Biochemist: This site on a toxin from Rhizobiaceae mixes hydrophobic side chains with arginines and carboxylates. How does a minibinder cover the greasy surface while accommodating both kinds of charge?

The target is: MAEIRLSPAARQDFLEIGDYTRDRWSEDQAERYLRQILAMIGEIGVHPFSGSEVPSLRPGYRRRRCGSHLIFYVILEDSMVEVVRIIHERADYLGKLDD

The starting binder is: NDLNPEQQKLEAKLIKELGKIAEEFIIALWRYHDKKKAGKDVKKLGKLLEKYIKEVPETVKKLNKVLSKENRKDVRGIINIFDLDKEEFEKLQQ

The predicted pose of the binder on its target:
Amino acid sequence: MAEIRLSPAARQDFLEIGDYTRDRWSEDQAERYLRQILAMIGEIGVHPFSGSEVPSLRPGYRRRRCGSHLIFYVILEDSMVEVVRIIHERADYLGKLDD
Amino acid sequence: NDLNPEQQKLEAKLIKELGKIAEEFIIALWRYHDKKKAGKDVKKLGKLLEKYIKEVPETVKKLNKVLSKENRKDVRGIINIFDLDKEEFEKLQQ
Repeated sequence: MAEIRLSPAARQDFLEIGDYTRDRWSEDQAERYLRQILAMIGEIGVHPFSGSEVPSLRPGYRRRRCGSHLIFYVILEDSMVEVVRIIHERADYLGKLDD
Repeated sequence: NDLNPEQQKLEAKLIKELGKIAEEFIIALWRYHDKKKAGKDVKKLGKLLEKYIKEVPETVKKLNKVLSKENRKDVRGIINIFDLDKEEFEKLQQ
């Protein structure tokens, strides 16, 4: 099993997803959705190679869907998984991942 | 692993407890961030976040007595995520 870390950008993405979901639906729905995202991040730590590779974006990047969002992560050499971004599936994430 | 069945049950319970505290912390942190940005009262949420900050070391202390080699990475991952969330809380309090 891999050690999990969230980049500062992924942590900010997480908070913004909560804010958007609350504004769009409700505070309770936002909490449920954020918990769903946390559960998927846990699953990535259990099965790091289960995500789809995204070589067209960057070598080494993998992604996994959770609801309407894609969780982008990398597997680092010391058996660590770093969640890089959590981006809406319809967003232009190519520009966001260049950061 | 060198844990007897009773110790294995305690280890699993404590890992689950630690994971739950970390989950509750980041959710409460989201609510704290949201309300503070809106200029709303965050006193109750701040106290809840501080309670979790005290609970994590207590749970880790108990867990260290029964933590198997197989579970060390998982536990370290939970602690690392929690420590980053704690840093974010400390920044928001300023």

Structural biologist: Its helix 1 lies against the target's helical face, while helix 3 reaches the N-terminal strand and target R11. All structures here are modeled, so read every effect on binding as a prediction rather than a measurement.

Biochemist: What do the binder edits R31->N and N80->E do?

Structural biologist: They are expected to hurt badly. In helix 1, R31 forms salt bridges with target E27 and E31; in helix 3, N80 hydrogen-bonds to target E3. The candidate's placement is uncertain, but it plausibly loses attraction at one site and adds repulsion at the other.

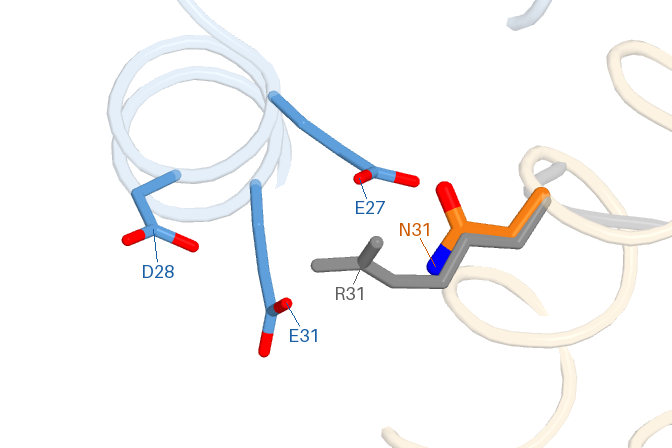
R31->N overlaid on the earlier pose near target E27 and E31, with the old side chain gray, the new orange and target residues blue. Dashes in these pictures mark polar contacts in a single prediction; only those that persist from model to model count as bonds in the text.

Biochemist: And E23->K with D85->P?

Structural biologist: The calculation disfavors them. E23 only grazes target R35 and L38, while D85 pairs with target R11. Without a reliable complex, I can only infer that lysine repels arginine or proline disturbs helix 3.

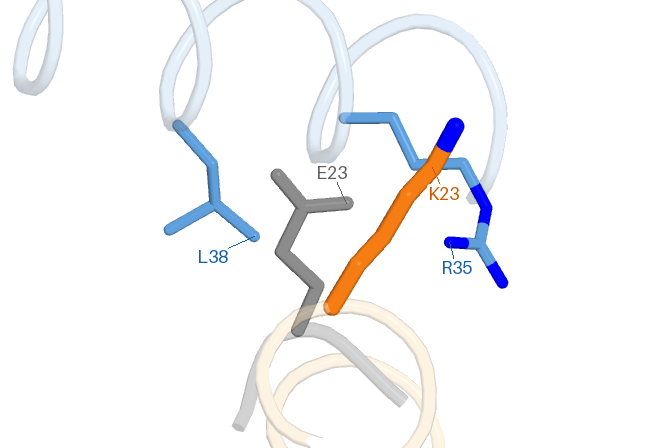
E23->K overlaid on the earlier pose, near target R35 and L38.

Biochemist: How about I27->H and D34->R?

Structural biologist: That candidate is predicted to bind far more weakly. I27 rests against target E31, L34, R35 and L38, and D34 sits between target D19 and R22. The new contacts are unresolved, but histidine may suit the hydrophobic patch poorly, and arginine may repel target R22.

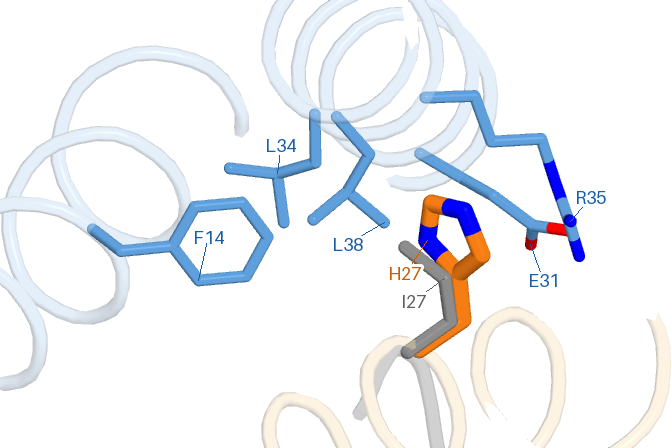
I27->H overlaid on the earlier pose, near target L34, R35 and L38.

Biochemist: What about E24->R with W30->L?

Structural biologist: It is computed to be very unfavorable. E24 pairs with target R35, while W30 spreads across target L15, G18, A30 and L34 and hydrogen-bonds to target D19. No dependable arrangement emerges; charge reversal and loss of the broad ring are both suspects.

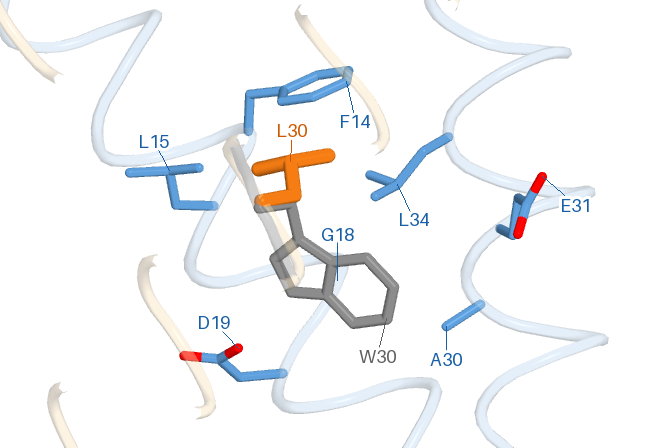
W30->L overlaid on the earlier pose, near target L15, G18, D19 and L34.

Biochemist: Suppose the edits are I27->D and D34->Y.

Structural biologist: They are strongly disfavored by the calculation. The geometry is in doubt, but aspartate would put charge where isoleucine covers target L34 and L38, and tyrosine cannot keep the salt bridge to target R22.

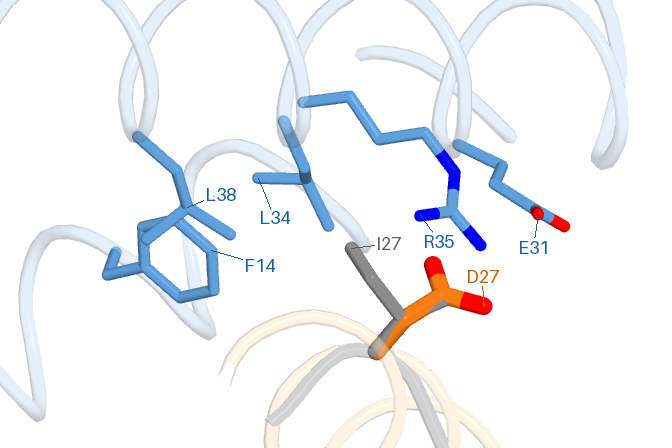
I27->D overlaid on the earlier pose, near target E31, L34 and L38.

Biochemist: What happens with E24->T and K73->D?

Structural biologist: Weaker binding is predicted. Threonine lacks the charge that pairs with target R35, and aspartate may lose the hydrogen bond from K73, in helix 3, to target S79. That is inference, since the candidate cannot be placed reliably.

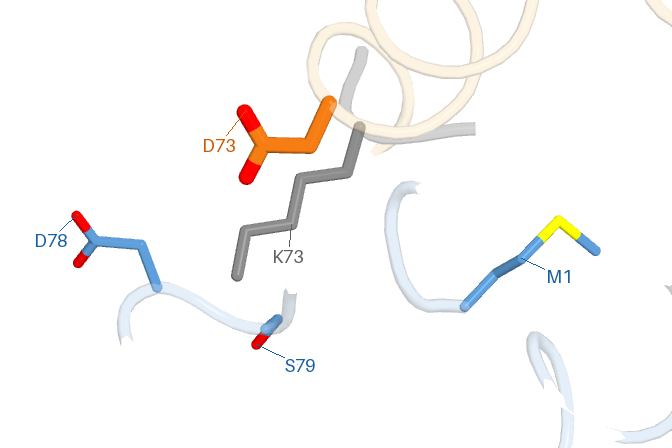
K73->D with target M1, D78 and S79.

Biochemist: And K35->N with G77->K?

Structural biologist: These are expected to hurt, so the starting binder remains the current lead. K35 only brushes target E27, as G77 does target E3 and I4. Lysine might crowd that strand, but such light contacts and an uncertain model explain little.

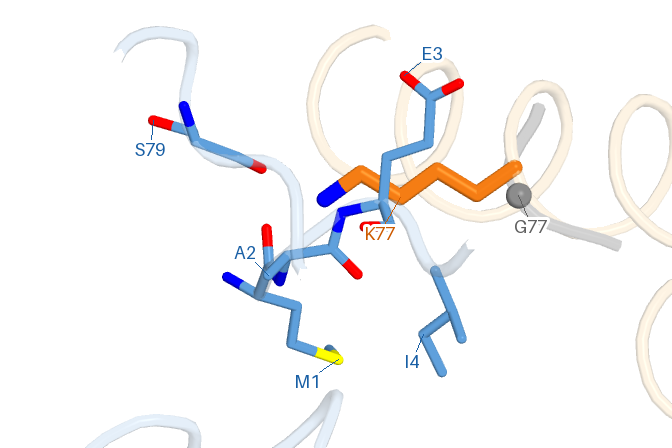
G77->K overlaid on the earlier pose, near target E3 and I4.

Biochemist: How do D34->S and D85->F fare?

Structural biologist: This candidate is predicted to bind far more tightly and becomes the current lead. D34 attracts target R22 but sits near the like charge of target D19; neutral serine hydrogen-bonds to both. F85 trades a salt bridge with target R11 for packing against target L6, R11 and F14.

Binder E87 now pairs with that arginine and binder L84 meets target R5 and L6, although binder R76 loses target E3. Relieved repulsion and added burial may both contribute; neither edit is isolated.

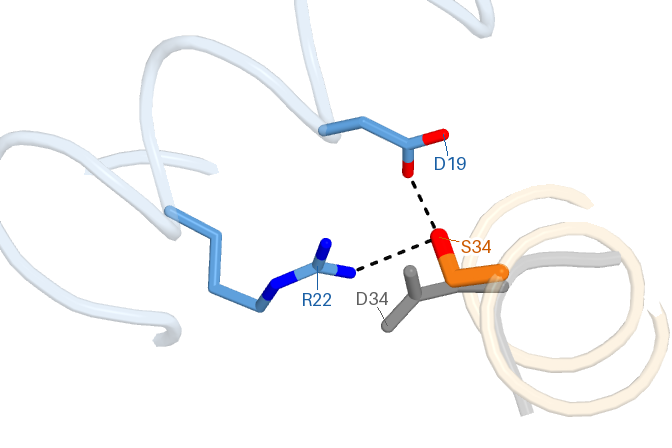
D34->S with target D19 and R22.

Biochemist: From there, what about I27->E and K73->R?

Structural biologist: The pair is computed to be highly unfavorable. Glutamate bridges to target R35, but gives up target L34 and approaches the negative target E31, while binder E24 loses its own bridge. R73 lies against target M1. The new ion pair probably cannot repay the lost hydrophobic contact.

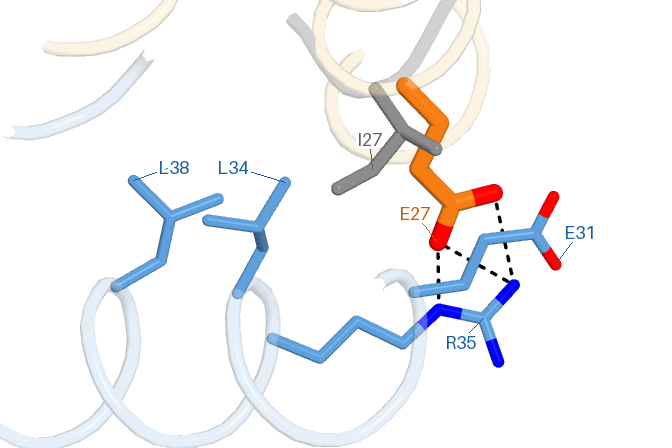
I27->E with target E31, L34, R35 and L38.

Biochemist: And E24->D with I27->K?

Structural biologist: Much weaker binding is predicted. The shorter D24 no longer holds target R35, and K27 touches target E31 but loses target L34 and R35. Candidates with either charge at binder position 27 fare poorly, suggesting that it needs a nonpolar side chain.

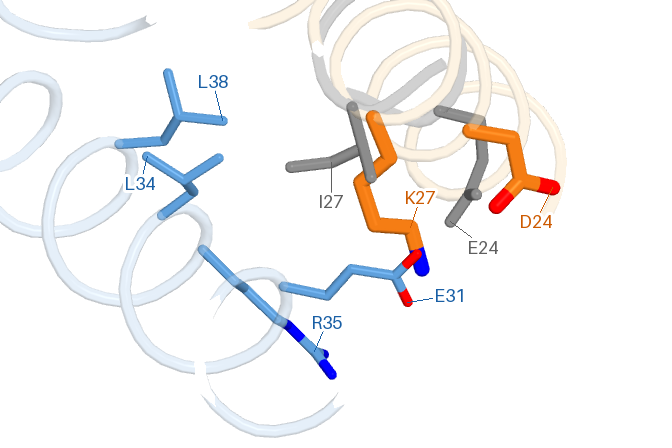
I27->K and E24->D with target E31, L34, R35 and L38.

Biochemist: What comes of W30->F and L84->F?

Structural biologist: Predicted binding is about the same, so the current lead stays. F30 still covers target G18, A30 and L34 but cannot hydrogen-bond to target D19. Binder H33 picks up that bond, perhaps compensating. F84 meets the same target residues as leucine: R5, L6 and R11.

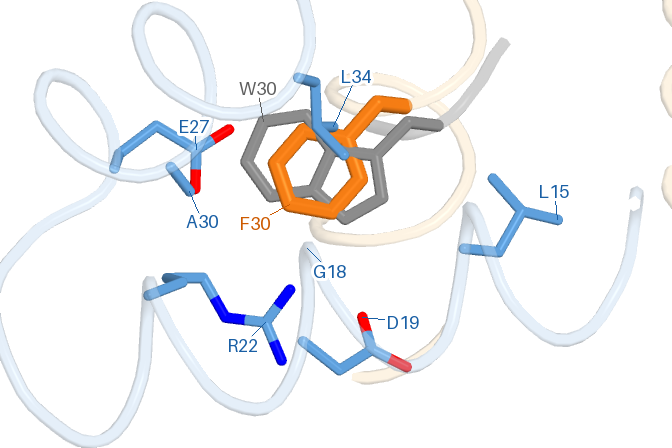
W30->F with target G18, D19, A30 and L34.

Biochemist: How about R31->H with F85->R?

Structural biologist: That is disfavored by the calculation. H31 replaces salt bridges to target E27 and E31 with packing and a hydrogen bond to the latter. R85 loses target L6 and F14 and brings positive charge beside target R11, whose bridge to binder E87 disappears. Either edit could be responsible.

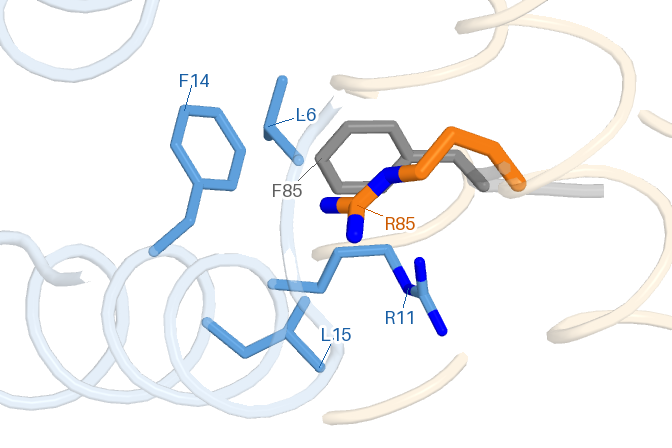
F85->R with target L6, R11 and F14.

Biochemist: And I81->L with E87->L?

Structural biologist: Little change is expected, and neither is kept. In helix 3, residue 81 shifts from target I4 to target L6, exchanging one hydrophobic neighbor for another. L87 gives up the bridge to target R11, which therefore seems dispensable here.

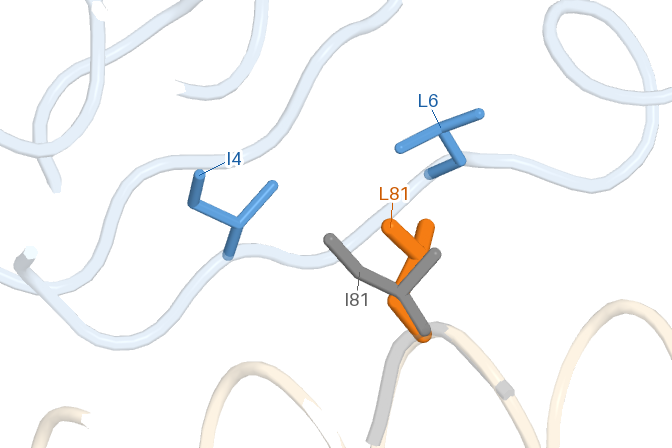
I81->L with target I4 and L6.

Biochemist: What do R31->K and L84->G do?

Structural biologist: They are expected to help, and both enter the current lead. K31 keeps the bridge to target E31 and lies against target E27 instead of pairing with it. G84 surrenders leucine's packing, but its backbone hydrogen-bonds to target R11. Binder K73 also gains contacts with target E3 and S79. Removing bulk may let helix 3 settle differently, though the credit cannot be divided.

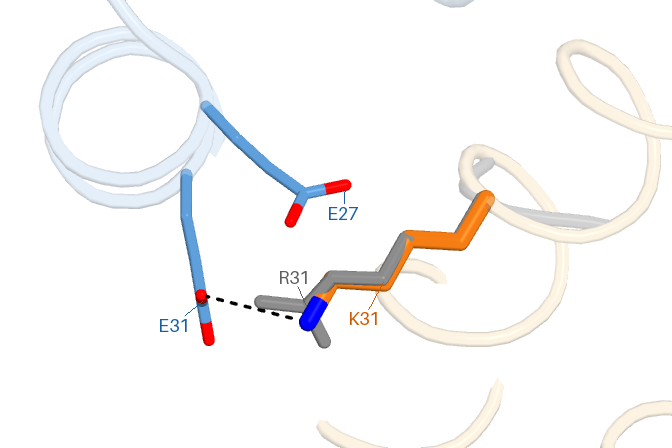
R31->K with target E27 and E31.

Biochemist: Suppose W30->R comes with S34->Y.

Structural biologist: The calculation is essentially indifferent, so neither carries forward. R30 retains packing against target L15, G18 and L34 and bridges to target D19 and E27. Y34 hydrogen-bonds to target R22 and D23, while binder K37 loses target D19. The new polar contacts may offset the missing tryptophan ring.

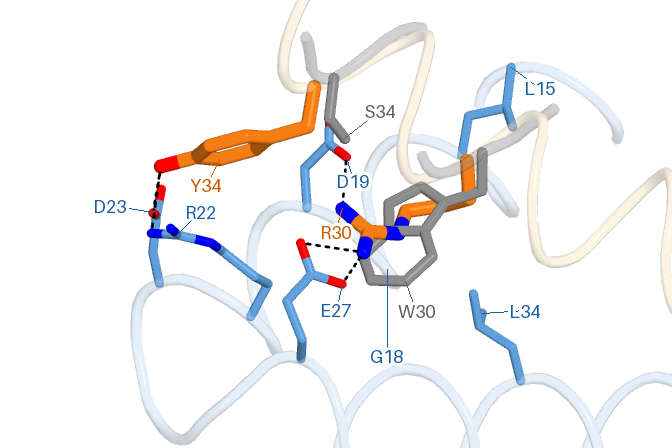
W30->R and S34->Y with target D19, R22, D23 and E27.

Biochemist: What about K73->N and R76->N?

Structural biologist: They are computed to be roughly neutral, leaving the current lead in place. N73 exchanges hydrogen bonds with target S79 and the D78 backbone for one with the backbone of target M1. Both asparagines still touch target E3, so positive charge seems optional here.

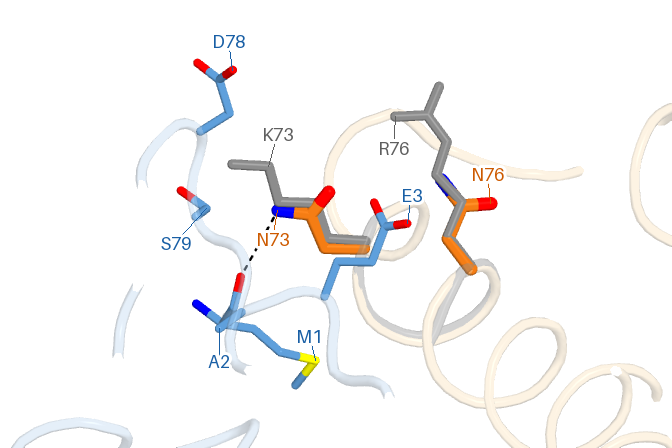
K73->N and R76->N with target M1, E3, D78 and S79.

Biochemist: And A12->K with W30->F?

Structural biologist: No clear change in binding is predicted, and the edits are not retained. Binder position 12 makes no lasting target contact either way. F30 covers less than tryptophan but keeps target G18, A30 and L34, and binder H33 again hydrogen-bonds to target D19.

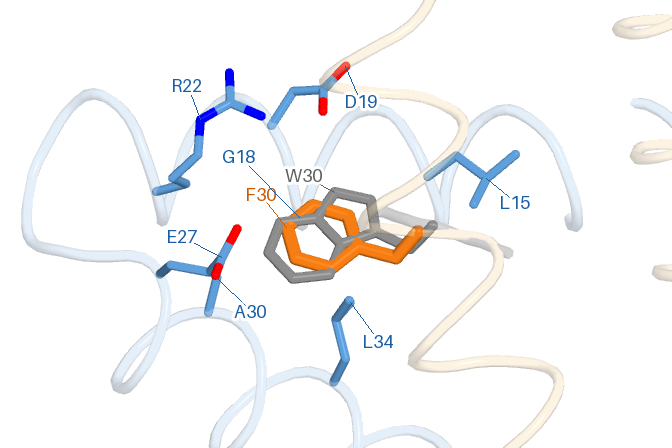
W30->F with target G18, D19, A30 and L34.

Biochemist: Which design ranks best overall?

Structural biologist: The one carrying R31->K, D34->S, L84->G and D85->F, predicted to bind far more tightly than the start, with a confidently modeled interface.

Its sequence is: NDLNPEQQKLEAKLIKELGKIAEEFIIALWKYHSKKKAGKDVKKLGKLLEKYIKEVPETVKKLNKVLSKENRKDVRGIINIFDGFKEEFEKLQQ

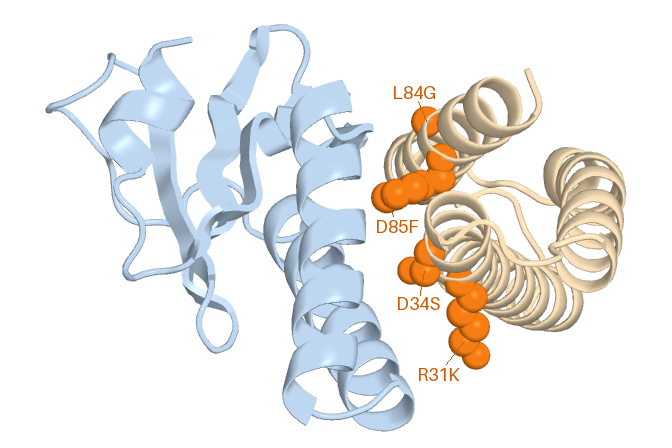
The final complex, with the target pale blue, the binder pale orange and side chains differing from the start as orange spheres.

Biochemist: So what does this target want from a binder?

Structural biologist: The predictions favor a hydrophobic center on helix 1: I26 against target F14 and L38, I27 against target L34 and R35, and a broad side chain at position 30. Tryptophan and phenylalanine both serve there, as does arginine alongside binder Y34. Around that center, they favor E24 facing target R35, a cation at 31 facing target E31, and a neutral hydrogen-bonding residue at 34 between target D19 and R22.

On helix 3, they favor N80 hydrogen-bonding to the target strand, an aliphatic residue at 81, and G84 beside an aromatic at 85 covering target L6, R11 and F14. Because the edits come in pairs, individual preferences remain inferences, but the predictions argue against polar or charged residues at 27, leucine at 30, proline or arginine at 85, and giving up the salt bridges at 24 and 31.